Substitutions in a minibinder against a Mop domain-containing protein

Target sequence: MQTYRIARAAQLLGVSDDTVRRWIEQGLLPVTDAVPAEIPGDAVAERAVALAEEAKSAGDVLSSARNRFVGIVTRVQIDGLMAQVDIQSGPHRVVSLMSAEAARELHLGVGALATASVKATQVVVEVPKG

Starting binder, 80 residues: SALLEQKIRESRAVLARMKRKAEAGEDPRAVEQEFIDELQVIFNEFVAGPGVTAAMEDTLFREQARMAQELQDHQVRLRS

Computed backbone of the complex, before any changes:
Amino acid sequence: MQTYRIARAAQLLGVSDDTVRRWIEQGLLPVTDAVPAEIPGDAVAERAVALAEEAKSAGDVLSSARNRFVGIVTRVQIDGLMAQVDIQSGPHRVVSLMSAEAARELHLGVGALATASVKATQVVVEVPKG
Amino acid sequence: SALLEQKIRESRAVLARMKRKAEAGEDPRAVEQEFIDELQVIFNEFVAGPGVTAAMEDTLFREQARMAQELQDHQVRLRS
Repeated sequence: MQTYRIARAAQLLGVSDDTVRRWIEQGLLPVTDAVPAEIPGDAVAERAVALAEEAKSAGDVLSSARNRFVGIVTRVQIDGLMAQVDIQSGPHRVVSLMSAEAARELHLGVGALATASVKATQVVVEVPKG
Repeated sequence: SALLEQKIRESRAVLARMKRKAEAGEDPRAVEQEFIDELQVIFNEFVAGPGVTAAMEDTLFREQARMAQELQDHQVRLRS
């Protein structure tokens, strides 16, 4: 069973260490018997899904579709027939390569709202080693 | 950079395949789209790589753009 120290769990959940500590005190997150306390990985995953559902219900998140990242265009670079478009979706920089024609037809410019999508078959999953 | 050189070589290998598809009479727009799609995979792998700088990204982008132009020129020649 994978477990995480508070700082790592906070990083994975996108919140402060103090927020994780508060949730533990409130009984919203279990801890193991370890010293220092650790949080079970399945509990972290369950909390991550719950936070996503809460954000969706409150209307704070524009996307509910899998493998779609709503963000702001931060760079458009055109060279001949090719364009590179960067989208910042929260903390994540997403890079797309497309034809210059496509970039112009979509009216992509710095500051534009855009959604990056990735086919499920093109998502690469890596696991930390050691 | 060895990683940059490797991705340029991979991109050029894709270009060679696309030229053969064009010579075989495949639809020019479909060949171009397939080329861009494959280049995007290579570019995304590169950007995720360790130690990749903005200058290295720009270099790969420019090299890939040259190859896209090379493909288009090839297809125009085949149509004439």

The site lay on the target's strands, where hydrophobic Met82, Val95, Leu97 and Met98 were accompanied by polar Gln77 and Gln84 and charged Arg75, Asp79 and Arg93. A target loop added Leu81. The binder faced this surface with helices 2 and 3. All structures and changes in binding came from computation, not measurement.

Step 1 made F61N in binder helix 3, where Phe61 lay against target Gln77, Asp79, Met82, Ala83, Gln84 and Leu97. The substitution was predicted to impair binding severely, and the starting design remained the current lead. The variant could not be placed reliably, perhaps because a small amide could not replace the ring's broad packing.

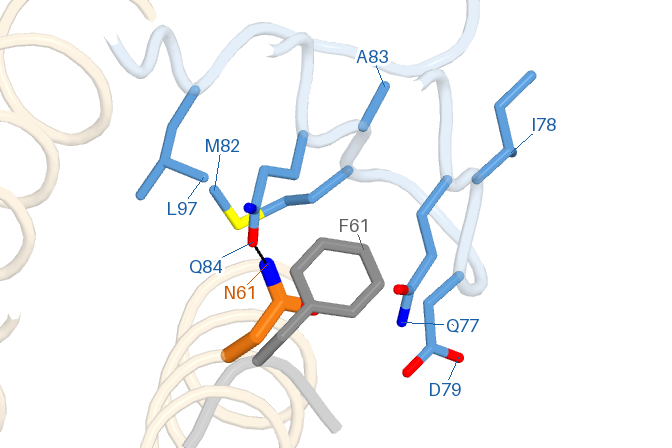
F61N, with the old side chain gray, the new one orange and target residues, including Gln77, Met82 and Leu97, blue. These views use one predicted model apiece and draw its polar contacts as dashes; a bond that most other predictions lack is treated as absent in the text.

Step 2 made V47R in helix 2, where Val47 had no consistent contact with the target. Binding was predicted to improve, and this variant became the current lead. Arg47 hydrogen-bonded to the backbone of target Arg93 and rested on target Val95, while target Met82 exchanged binder Ile36 for Leu39 and Gln64. The longer reach probably outweighed any repulsion between the arginines.

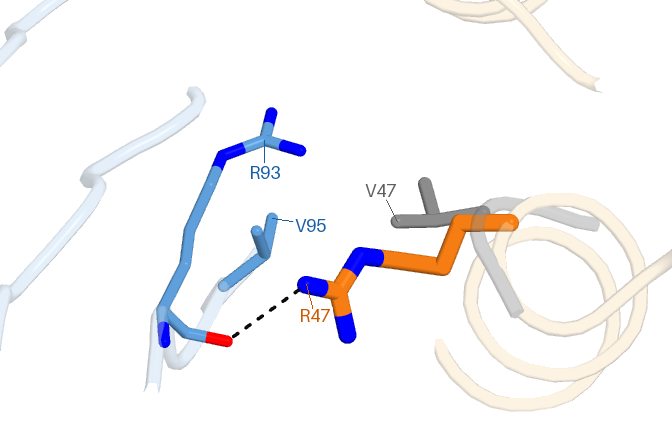
V47R beside target Arg93 and Val95.

Step 3, D58H, replaced a helix 3 aspartate that formed a salt bridge with target Arg75. It was predicted to impair binding and was dropped. His58 hydrogen-bonded to target Gln77 instead, apparently a poor exchange for the charge pair.

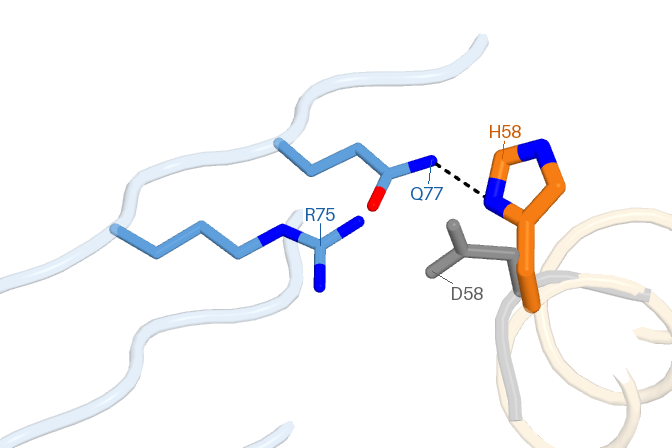
D58H with target Arg75 and Gln77.

Step 4 combined Q6R/Q40N/R47V. Binder Gln6, in helix 1, had no persistent target contact. Gln40, in helix 2, hydrogen-bonded to the target backbone at Val95 and Leu97 and touched Ser96, while binder Arg47 engaged target Arg93 and Val95. The set was predicted to impair binding and was not kept. Binder Arg6 found no steady partner, Asn40 kept the backbone bond to target Leu97, and binder Asn44 took over the one to Val95. Val47 only grazed the target, a plausible cause given step 2, though the other substitutions may have contributed.

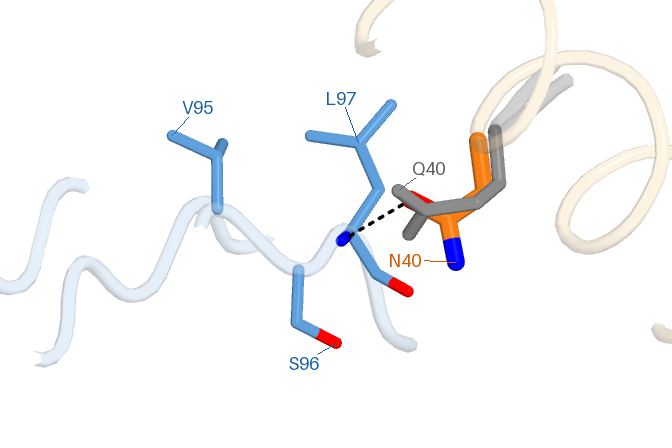
Q40N with target Val95, Ser96 and Leu97.

Step 5 introduced A68L in helix 3, where Ala68 touched target Met82. Predicted binding improved, making this the current lead. Leu68 reached both Leu81 and Met82 of the target, likely covering hydrophobic surface that alanine had left open. Elsewhere, binder Ile36 gained contact with target Leu97, and binder Gln64 eased away from target Met82.

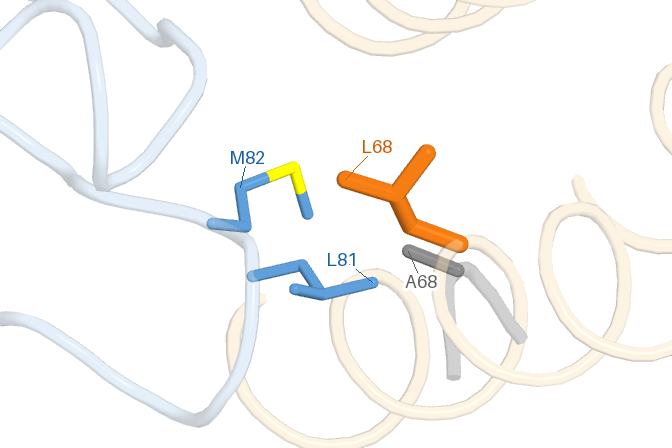
A68L beside target Leu81 and Met82.

Step 6, F61E, replaced the binder ring that spanned the target from Gln77 and Asp79 to Met82 and Leu97. A large impairment of binding was predicted, so Phe61 stayed. No dependable bound arrangement emerged. Glutamate probably sacrificed packing while bringing a negative charge near target Asp79.

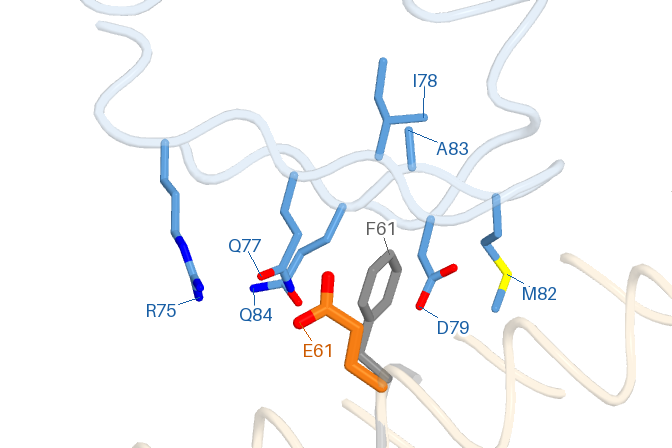
F61E laid onto the earlier design's pose, with target residues including Arg75, Asp79 and Met82.

Step 7 made A65L in helix 3, where Ala65 sat against target Asp79 and Met82. This was predicted to impair binding greatly and was discarded. Leu65 additionally touched target Gly80 and Leu81, but binder Ile36 lost target Leu97, binder Gln40 lost its bond to target Val95, and binder Phe61 lost target Gln77. The extra bulk seemed to wedge the surfaces apart.

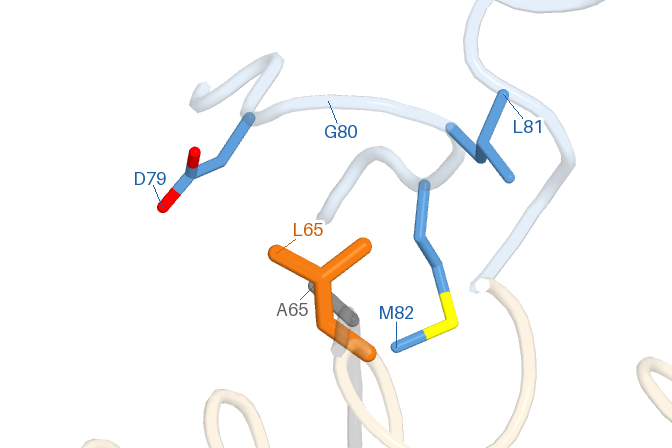
A65L with target Asp79, Gly80, Leu81 and Met82.

Step 8, R47Q, changed the binder arginine that met the target at the Arg93 backbone and Val95. Binding was predicted to stay about the same, and Arg47 was retained. Gln47 kept only the Val95 packing, suggesting that the hydrogen bond was dispensable or that reduced repulsion offset its loss.

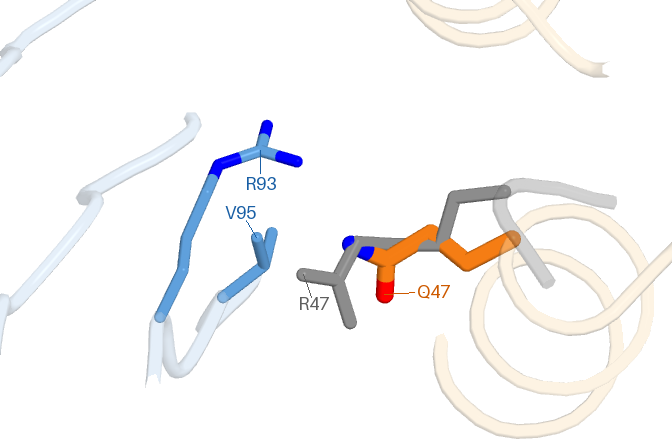
R47Q near target Arg93 and Val95.

Step 9 made R47W at the same contact with target Arg93 and Val95. The prediction showed little change in binding, and the current lead stood. Trp47 lay against both residues, so packing could apparently stand in for arginine's polar interaction.

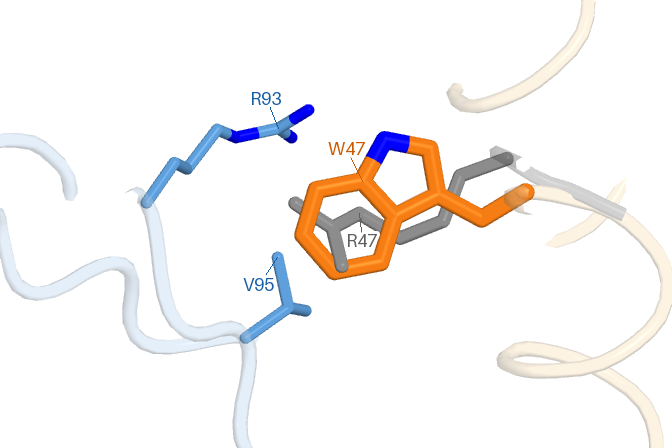
R47W alongside target Arg93 and Val95.

Step 10 combined Q40N/Q64F/Q72H. Binder Gln40 bonded to the target backbone at Val95 and Leu97. In helix 3, Gln64 only brushed target Met82 and Leu97, and binder Gln72 touched target Leu81. Together the substitutions were predicted to improve binding, and all entered the current lead. Phe64 packed against target Leu97, and His72 stayed on target Leu81. Binder Asn40 and Asn44 shared the backbone bonds as in step 4, while binder Ala65 lost target Met82. Hydrophobic packing by the new phenyl ring may have helped, but no substitution was tested alone.

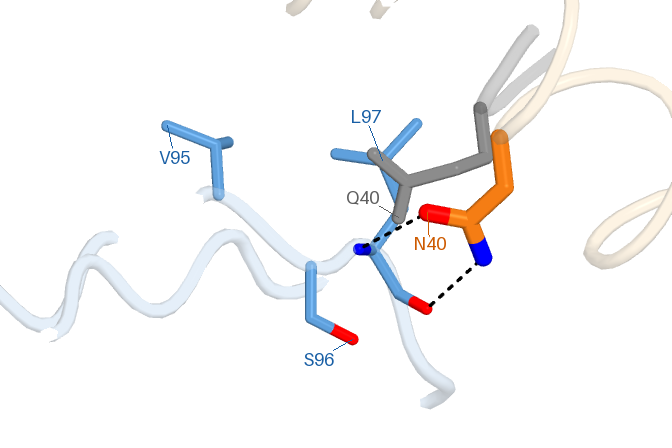
Q40N beside target Val95, Ser96 and Leu97.

Step 11 made I36E/A65G/L68F. Binder Ile36, in helix 2, had contacted target Met82, Met98 and Ser99; binder Ala65, target Asp79; and binder Leu68, target Leu81 and Met82. The combination was predicted to impair binding sharply and was set aside. Glu36 kept target Met98 and bonded to the Ser99 backbone but lost Met82. Gly65 hardly reached the target, and Phe68 kept leucine's partners. A charge beside methionines and a helix-loosening glycine were both plausible costs, but could not be separated.

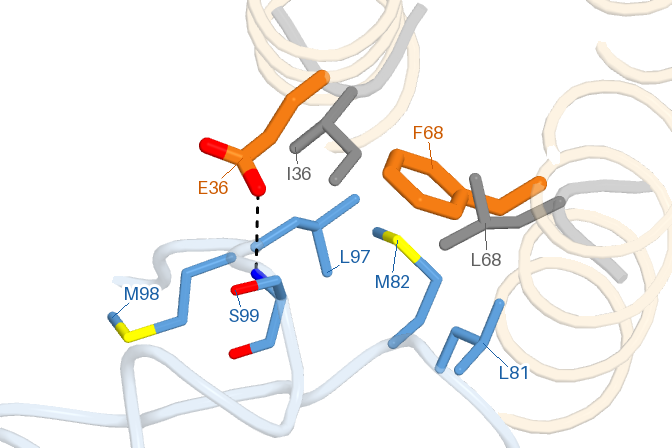
I36E and L68F with target residues including Leu81, Met82, Met98 and Ser99.

Step 12 introduced F61R where the binder's ring covered target Met82, Ala83, Leu97 and their polar neighbours. Binding was predicted to be impaired, leaving the current lead unchanged. Arg61 formed a salt bridge with target Asp79 and a hydrogen bond with Gln84, but approached the like-charged target Arg75 and gave up the hydrophobic contacts. The polar gains apparently did not cover those costs.

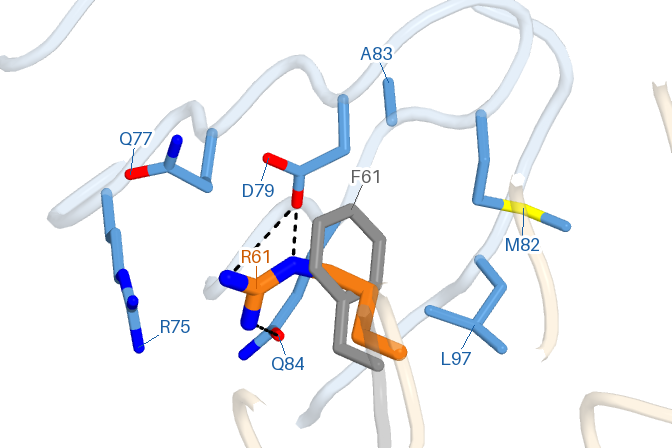
F61R among target residues including Arg75, Asp79 and Gln84.

Step 13, F61Y, added a hydroxyl to the same ring, which lay across target Gln77, Asp79 and Met82. It was predicted to impair binding and was not adopted. Tyr61 preserved the packing and hydrogen-bonded to target Asp79 and the backbones of Gln77 and Met82, while binder Ala65 lost its Asp79 contact. Burying the hydroxyl may have cost more than those bonds returned.

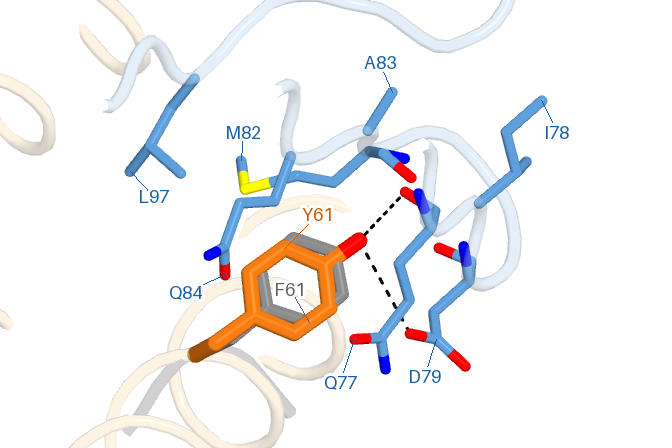
F61Y with target residues including Gln77, Asp79 and Met82.

Step 14 made L39H in helix 2, where Leu39 only skimmed target Met82 and Leu97. Predicted binding was essentially unchanged, and leucine was kept. His39 remained marginal to target Leu97, while binder Phe35 and Phe64 gained contact with target Met82. Position 39 seemed peripheral.

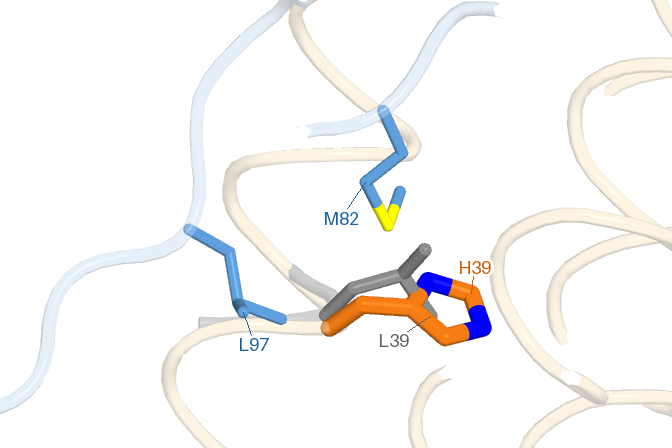
L39H near target Met82 and Leu97.

Step 15 combined N44G/D58Y/F61E. Binder Asn44, in helix 2, had bonded to the target backbone at Val95, binder Asp58 had paired with target Arg75, and Phe61 had covered the target patch around Met82. The set was predicted to impair binding heavily and was rejected. Gly44 made no lasting contact, and Tyr58 scarcely met target Arg75. Glu61 took up that salt bridge and bonded to target Gln84, which binder Phe43 no longer touched. Losing the Phe61 ring probably mattered, given step 6, but its share was not isolated.

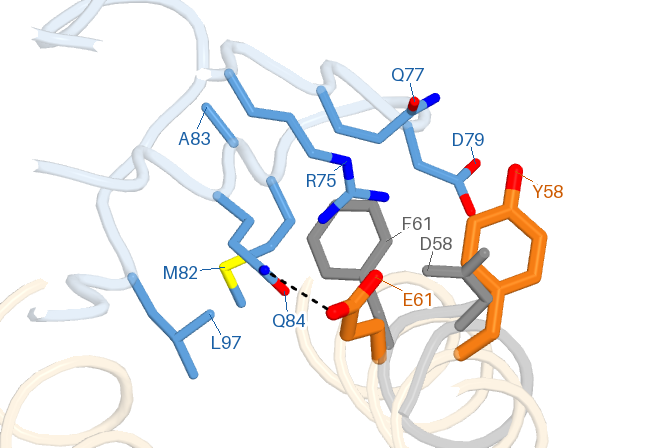
F61E and D58Y with target residues including Arg75, Met82 and Gln84.

Step 16, R47E, reversed the charge of the binder residue beside target Arg93 and Val95. The prediction was impaired binding, so Arg47 remained. Glu47 still touched target Val95 but formed no salt bridge with Arg93, and binder Asn44 lost its backbone bond to Val95. That loss may have contributed, since charge alone would have suggested a gain.

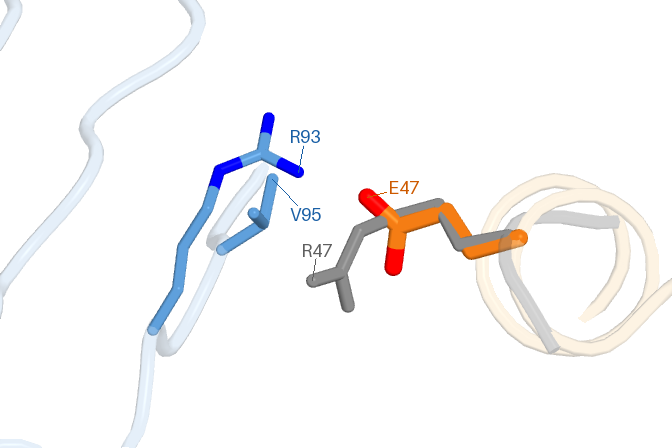
R47E beside target Arg93 and Val95.

Step 17 made H72W in helix 3, where His72 rested on target Leu81. Binding was predicted to be much the same, and histidine stayed. Trp72 touched the same leucine, so the larger ring apparently found little more to cover.

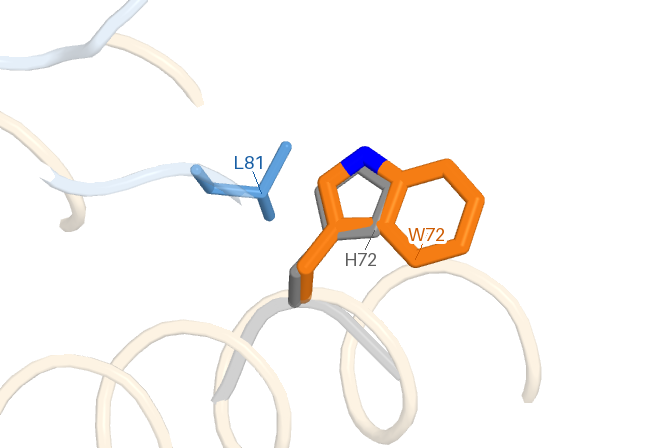
H72W next to target Leu81.

The best design overall came from step 10. It carried Q40N/V47R/Q64F/A68L/Q72H, had a confidently modelled interface and was predicted to bind far better than the start.

Its sequence: SALLEQKIRESRAVLARMKRKAEAGEDPRAVEQEFIDELNVIFNEFRAGPGVTAAMEDTLFREFARMLQELHDHQVRLRS

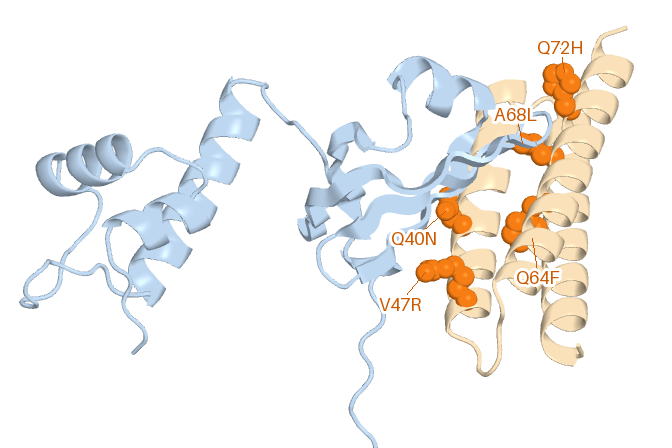
The whole final complex, with the target pale blue, the binder pale orange and side chains that differ from the start as orange spheres.

Against this target, the predictions favored a hydrophobic centre built on binder Phe61, where small polar residues, charges and even tyrosine all fared worse. Nearby, they favored a small alanine at binder position 65 over leucine, but leucine at 68 to cover target Leu81 and Met82. Binder Ile36, Phe43 and Phe64 extended the modelled packing over target Val95, Leu97 and Met98, though none was varied alone.

Around that centre, the predictions favored binder Asp58 opposite target Arg75 and a long side chain at binder position 47 against target Val95. Arginine, glutamine and tryptophan served similarly there, while valine and glutamate were disfavored. The preferred design also paired binder Glu57 with target Arg93 and bonded to the target backbone through binder Asn40 and Asn44. Binder positions 39 and 72 tolerated the substitutions tried. Above all, the predictions argued against trading the central packing for polar contacts or adding bulk where the surfaces already met closely.